# Side-chain changes in an antibody Fv modelled against an Amnibacterium protein

The target was a homeodomain-like domain-containing protein from Amnibacterium.

Target sequence: MSEGTERKRFERGVEALRQIPDPLRRLDAVRAAREELESLEAEAVRSARSEGATWKAIGALYGLSKQGAQQRFRASGVVREDG

Starting Fv, with its VH and VL chains each numbered sequentially: VH: QVQLVQSGAEVKKPGSSVKVSCKASGGTFRNDGISWVRQAPGQGLEWMGWIIPELNLTNYAQKFQGRVIITADESSNTAYMELNSLKSEDTAVYYCAKQAIKYFKFTGSFRLLPADIWGQGTMVTVSS VL: DIVLTQTPLSLPVSLGDQASISCRSSQSLEYIFASPRLHWYLQKPGQSPKLLIYKTSNRYSGVPDRFSGSGSGTDFTLKISRVEAEDLGVYFCSQDDGLEGSTFGAGTKLELK

Structure prediction before any mutation:
Amino acid sequence: MSEGTERKRFERGVEALRQIPDPLRRLDAVRAAREELESLEAEAVRSARSEGATWKAIGALYGLSKQGAQQRFRASGVVREDG
Amino acid sequence: QVQLVQSGAEVKKPGSSVKVSCKASGGTFRNDGISWVRQAPGQGLEWMGWIIPELNLTNYAQKFQGRVIITADESSNTAYMELNSLKSEDTAVYYCAKQAIKYFKFTGSFRLLPADIWGQGTMVTVSS
Amino acid sequence: DIVLTQTPLSLPVSLGDQASISCRSSQSLEYIFASPRLHWYLQKPGQSPKLLIYKTSNRYSGVPDRFSGSGSGTDFTLKISRVEAEDLGVYFCSQDDGLEGSTFGAGTKLELK
């Protein structure tokens, strides 16, 4: 797919969230979407680390120090022990 | 790998109570959810409730509220399920099962992952 | 409570057949940006359930790739591309929201013809 097509699909998804009539249902859907994106972020960090990216390089994407990046991703399971 | 070992089979009379234990070995369940699920003979699975020891939190299925008590003893790495006022329809195999917890930093929420490690089951027979 | 209805209740097969098991929920499990929390377990005779598929289509660790899950909304499917003897038993779908409300289908018995 072209990049323009993927952007329009994403924008339709965001608009669908806005259009959920019940505010509590809308909040629940937004909460679930945020959780999914946090999971995707953790996966991306794990992939970057496995391919040799430094914590300094990862931190730079967020305006964080090396230690700040390590701390940010500790609780999402990237730094935490598996199992 | 964590293993869950349950207490042995029990025969109970109607109106009595049963308390089934579930001991974790090869690790701890402090940071996990422990669910209790039962299966009557020839029947499907029925969720009863869970405990999350780290959060000091329990949750019971509506059907069992008022009759079930789920506890954990972290020092012995053992969870317990007590079912009160037993009836013949409570005859079932009772399973404990472990659920990992995923914490989400930005929402401040958590989700239990599906049960991936199950105990061997404890047969509880309720008959007069 | 969300009711899960499995079909068929019994599925006779020959080894090597493709098998397909359906699970329908009484309410939509759909989220716009998240996979439905619809899971599949296998229970072999005399054993406890084993997790096969979680969140619709993710194979649990050690599960062979002949197992696949799919679906959306209220309609979900587990497929086995080539049934092996070790696959025989009762398959359950389940759903939850990650906090409470866990429910199970009645099961589908996969058995030899």

All structures and effects on binding reported here came from computation, not experiment.

1. Changing VH lysine 105 to proline and VL alanine 34 to serine pushed predicted binding sharply upward. In CDR-H3, VH Pro105 gave up the lysine's backbone hydrogen bond to target Glu38 but rested against Ala75 and Ser76, while VH Thr107 gained hydrogen bonds to Glu38. In CDR-L1, VL Ser34 met target Glu36, which the alanine had only grazed. Proline may have stiffened the loop favourably, although neither change was tested alone. This mutant became the parent.

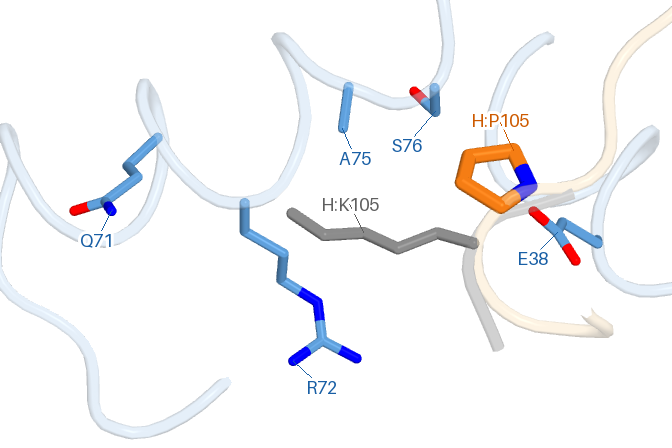
VH lysine 105 to proline near target Glu38, Ala75 and Ser76, with the old side chain gray, the new orange and the target blue. Dashes in these pictures mark polar contacts in a single prediction; the text counts only contacts that most of the models share.

2. Relative to the parent, VH threonine 107 to alanine with VL tyrosine 31 to glutamine made a far poorer predicted binder. Lacking a hydroxyl, VH Ala107 bonded to target Glu38 through its backbone only. VL Tyr31 had hydrogen-bonded to target Asp28 and lain against Ala29 and Ala32, whereas glutamine found no lasting contact. Either loss could have mattered.

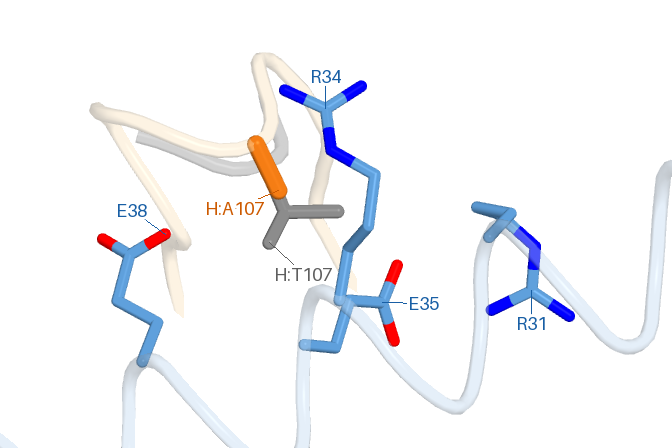
VH threonine 107 to alanine near target Arg34, Glu35 and Glu38.

3. VH phenylalanine 106 to tryptophan and VH serine 109 to tyrosine rendered the Fv much less potent at binding in the model, which could not place it reliably. VH Phe106 had packed against target Glu38 and Arg72, and VH Ser109 had hydrogen-bonded to Glu35. The larger rings may have crowded these sites.

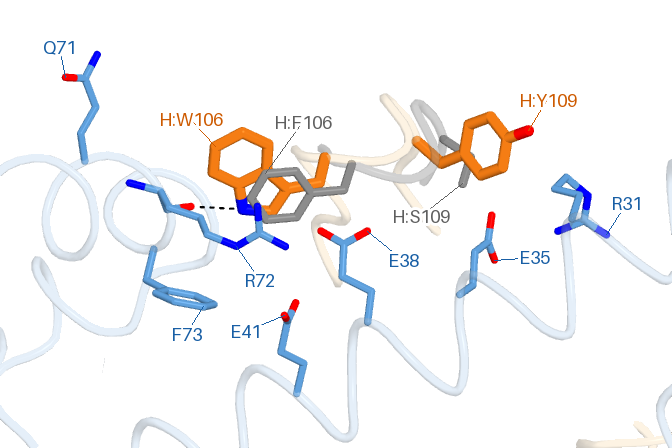
VH phenylalanine 106 to tryptophan and serine 109 to tyrosine near target Glu35, Glu38 and Arg72.

4. VH phenylalanine 106 to serine with VH arginine 111 to lysine drove computed binding steeply downward. VH Ser106 added a hydrogen bond to target Glu38 but lost the ring's packing there and on Arg72. VH Lys111 lost the arginine's salt bridge to target Glu35 while staying near the like-charged Arg31. VH Thr107 also shifted its bonding from Glu38 to Glu35. The new polar contacts were apparently poor compensation.

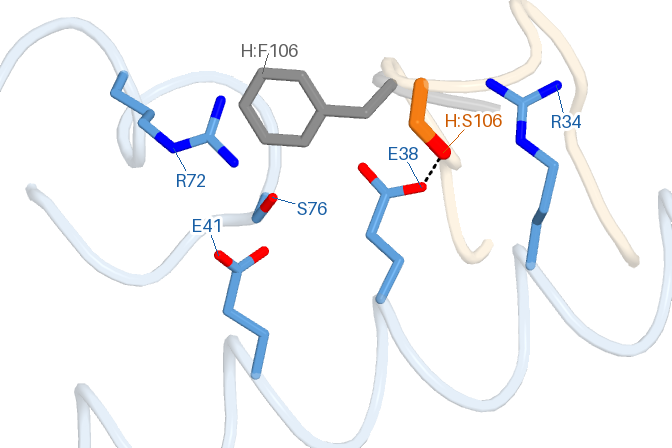
VH phenylalanine 106 to serine near target Arg34, Glu38 and Arg72.

5. Against the parent, VH phenylalanine 104 to tyrosine and VH phenylalanine 106 to proline gave a much weaker predicted binder, with no dependable pose. VH Phe104 had lain against target Glu35 and Glu38. Proline, lacking an amide hydrogen, may have disrupted the backbone bonding of VH Phe106 to target Arg34 and Glu38.

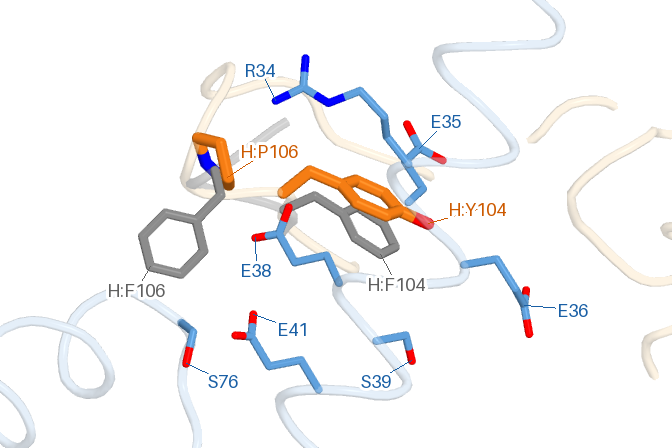
VH phenylalanine 104 to tyrosine and phenylalanine 106 to proline, overlaid on the parent's pose near target Arg34, Glu35 and Glu38.

6. VH lysine 102 to tyrosine with VL phenylalanine 33 to glutamate left the Fv far less potent in predicted binding, and its placement uncertain. VH Lys102 had hydrogen-bonded to target Ser39. VL Phe33 had covered target Phe10, Gly13, Val14, Leu17 and Ala33, a nonpolar patch where burying a carboxylate would probably be costly.

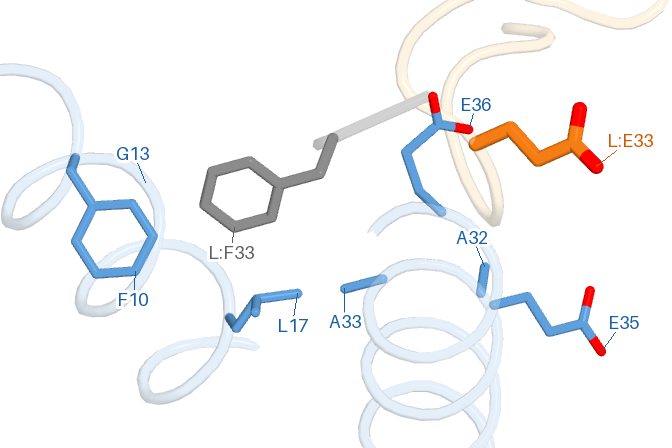
VL phenylalanine 33 to glutamate, overlaid on the parent's pose near target Phe10, Leu17 and Ala33.

7. VL tyrosine 31 to methionine and VL isoleucine 32 to lysine pushed modelled binding far downward, and no convincing complex emerged. Methionine could not offer the tyrosine's hydroxyl to target Asp28, and lysine brought charge where VL Ile32 had met target Gly13, Ala16 and Leu17. Both plausibly contributed.

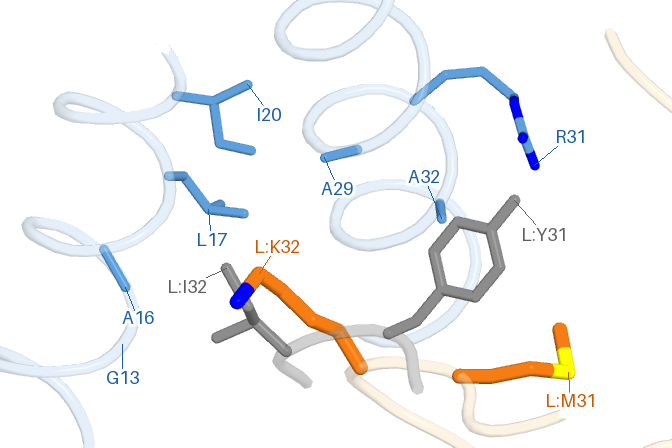
VL tyrosine 31 to methionine and isoleucine 32 to lysine near target Ala16, Leu17 and Ala29.

8. Compared with the parent, VH phenylalanine 106 to leucine with VL glycine 98 to glutamine made a better predicted binder. VH Leu106 still packed against target Glu38 and Arg72, though the backbone bond to Arg34 lapsed. In CDR-L3, VL Gln98 reached target Asp28 where glycine had made no stable contact, VL Asp97 formed a salt bridge with Arg25 despite nearing Asp28, and VL Leu99 met Leu24. This wider footprint may explain the gain. The mutant became the new parent.

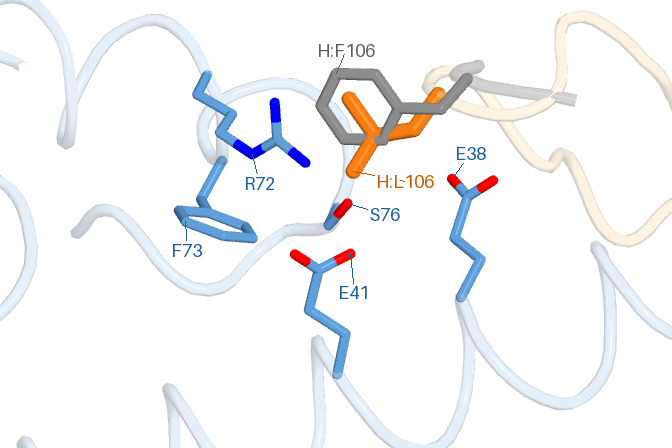
VH phenylalanine 106 to leucine near target Glu38 and Arg72.

9. VH lysine 102 to arginine and VL isoleucine 32 to valine rendered the Fv neither appreciably more nor less potent in predicted binding. VH Arg102 preserved the hydrogen bond to target Ser39, and the shorter VL Val32 still touched Gly13 and Leu17, though not Ala16. These conservative changes seemed tolerated but were not carried forward.

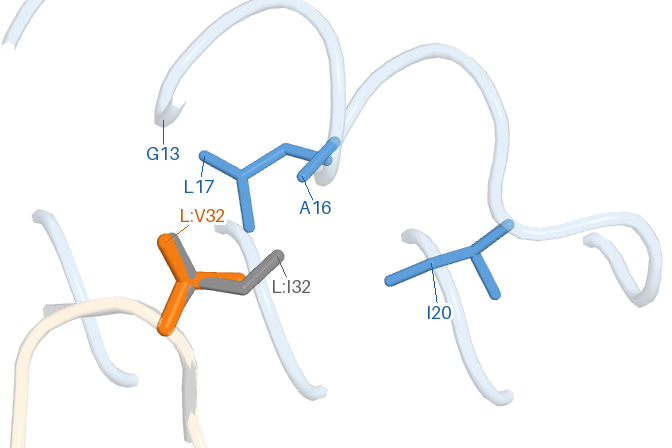
VL isoleucine 32 to valine near target Gly13, Ala16 and Leu17.

10. VH threonine 107 to asparagine with VH serine 109 to methionine sent predicted binding sharply downward. VH Asn107 hydrogen-bonded to target Arg34 and Glu38 but no longer packed on Glu35. VH Met109 traded the serine's hydrogen bond to Glu35 for packing along target Arg31, Arg34 and Glu35. Small hydroxyl residues may suit this charged helix better, but the contacts did not explain so large a fall.

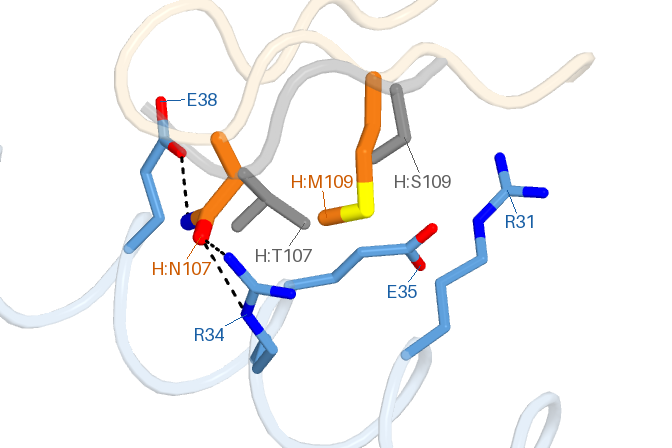
VH threonine 107 to asparagine and serine 109 to methionine near target Arg31, Arg34, Glu35 and Glu38.

11. Relative to the parent, VL tyrosine 31 to tryptophan and VL leucine 99 to phenylalanine made a far poorer modelled binder. VL Trp31 lost the hydrogen bond to target Asp28 and spread onto Leu17 and Ala33, seemingly displacing VL Ile32 from Ala16 and Leu17. VL Phe99 failed to keep the leucine's hold on target Leu24 and Arg25.

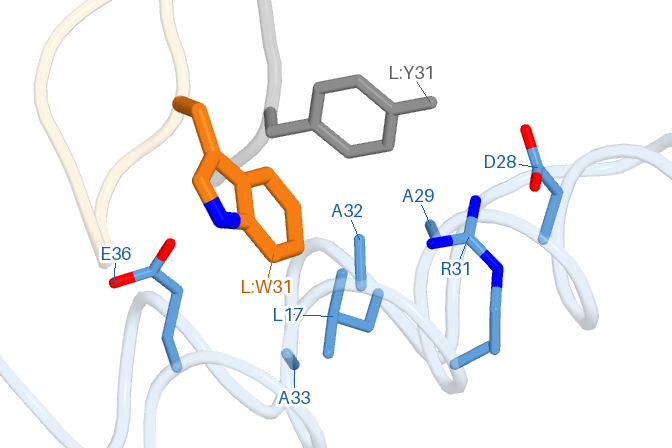
VL tyrosine 31 to tryptophan near target Leu17, Asp28 and Ala33.

12. VH proline 105 to tyrosine with VH leucine 106 back to phenylalanine rendered the Fv less potent in computed binding. VH Tyr105 retained contact with target Ala75, adding Ser76 and a backbone bond to Glu38. VH Phe106 regained its bond to target Arg34 and reached Phe73, but VL Gln98 left Asp28. Since local contacts grew, losing proline's rigidity was one possible cause.

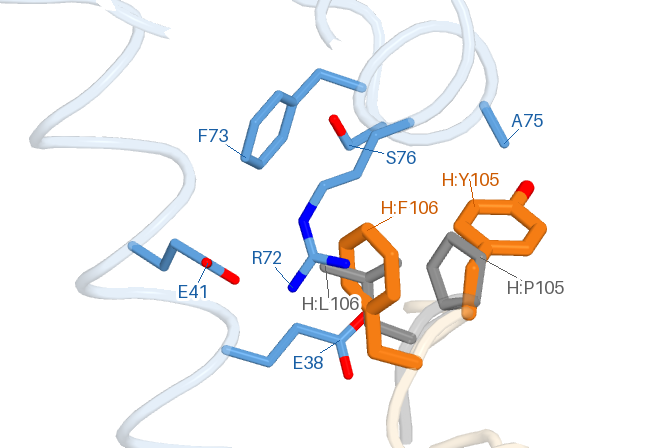
VH proline 105 to tyrosine and leucine 106 to phenylalanine near target Glu38, Phe73 and Ala75.

13. VL tyrosine 31 to arginine and VL leucine 99 to phenylalanine pushed predicted binding downward. VL Arg31 lost the tyrosine's contacts and, instead of pairing with target Asp28, sat near the target's own Arg31, where repulsion was likely. VL Phe99 again made no lasting contact, and the salt bridge from VL Asp97 to target Arg25 disappeared.

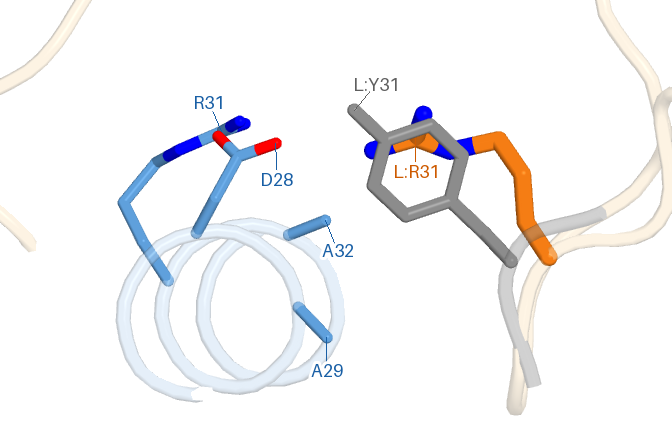
VL tyrosine 31 to arginine near target Asp28 and Arg31.

14. Beside the parent, VL isoleucine 32 to proline with VL glutamine 98 to arginine made a roughly equivalent predicted binder. VL Pro32 kept the isoleucine's nonpolar contacts, while VL Arg98 moved from target Asp28 to the like-charged Arg31. VH Arg111 replaced VL Lys55 as the salt-bridge partner of target Glu36. Gains and losses perhaps cancelled, and the parent was retained.

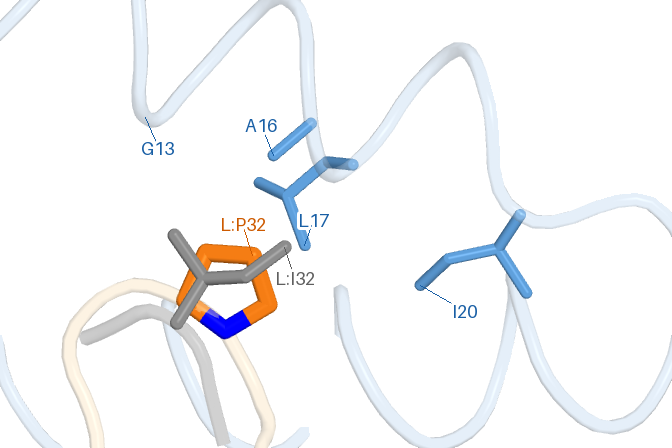
VL isoleucine 32 to proline near target Gly13, Ala16 and Leu17.

15. VH phenylalanine 104 to tryptophan and VH leucine 106 to isoleucine left the Fv less potent in modelled binding. VH Trp104 added hydrogen bonds to target Ser39 and the Glu35 backbone, and VH Ile106 extended its packing to Phe73. However, VH Thr107 slipped off target Glu35 and VL Gln98 off Asp28, suggesting that local gains came at a cost elsewhere.

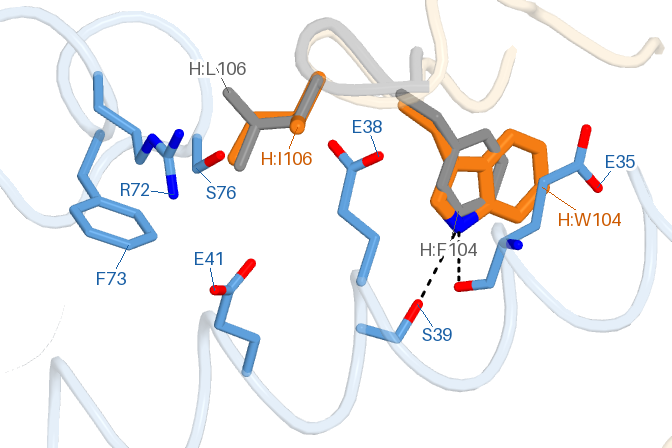
VH phenylalanine 104 to tryptophan and leucine 106 to isoleucine near target Glu35, Ser39 and Phe73.

16. VH proline 105 to valine with VL phenylalanine 33 to serine drove predicted binding far downward, leaving no trustworthy pose. Valine removed the ring constraint beside target Ala75, and serine was probably too small and polar to cover the patch around target Phe10 and Leu17.

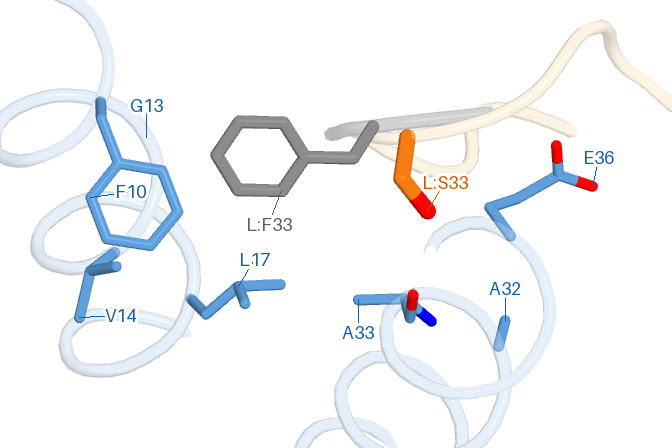
VL phenylalanine 33 to serine near target Phe10, Leu17 and Ala33.

17. Relative to the parent, VH leucine 106 to valine and VL phenylalanine 33 to leucine made a much poorer predicted binder. VH Val106 fell short of target Arg72. VL Leu33 left target Phe10, Gly13 and Leu17 for Glu36 and Leu37, keeping only Ala33, and VL Lys55 lost its salt bridge. Hydrophobicity without sufficient reach was apparently not enough.

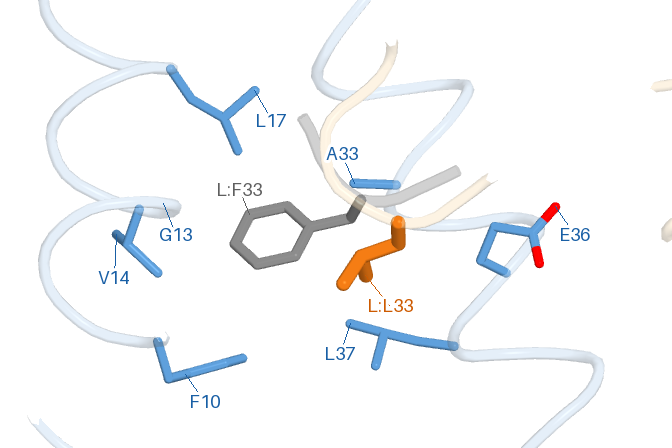
VL phenylalanine 33 to leucine near target Phe10, Leu17, Glu36 and Leu37.

The best design was mutant 8, which carried VH Pro105, VH Leu106, VL Ser34 and VL Gln98. It had a confidently modelled interface and was predicted to bind far better than the starting Fv.

Final sequence: VH: QVQLVQSGAEVKKPGSSVKVSCKASGGTFRNDGISWVRQAPGQGLEWMGWIIPELNLTNYAQKFQGRVIITADESSNTAYMELNSLKSEDTAVYYCAKQAIKYFPLTGSFRLLPADIWGQGTMVTVSS VL: DIVLTQTPLSLPVSLGDQASISCRSSQSLEYIFSSPRLHWYLQKPGQSPKLLIYKTSNRYSGVPDRFSGSGSGTDFTLKISRVEAEDLGVYFCSQDDQLEGSTFGAGTKLELK

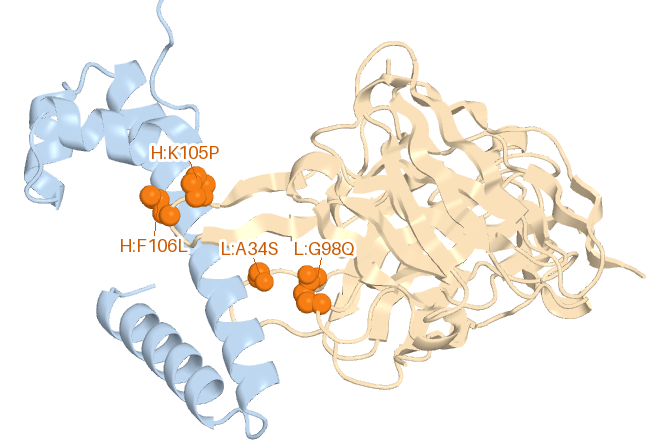
The final complex, with the target pale blue, the Fv pale orange and side chains differing from the start as orange spheres.

Because changes came in pairs, the preference at each position remained an inference. On the target's nonpolar patch around Phe10, Gly13 and Leu17, the predictions favoured phenylalanine at VL 33 and a compact nonpolar residue at VL 32, where isoleucine, valine and proline all served. Tyrosine at VL 31 combined packing with a hydrogen bond to target Asp28, and every mutant replacing it fared worse. VL Asp97, Gln98, Leu99 and Glu100 extended the interface across target Leu24, Arg25 and Asp28.

Along the charged stretch from target Arg34 to Ser39, the predictions favoured phenylalanine at VH 104, proline at VH 105, and leucine at VH 106, long enough to reach target Arg72. They also favoured small hydroxyl residues at VH 107 and 109, arginine at VH 111 for target Glu35, and lysine or arginine at VH 102 for Ser39. They argued against charged or small polar residues on the nonpolar patch, bulkier replacements at VH 104 to 107 and 109, and treating extra contacts as evidence of tighter predicted binding.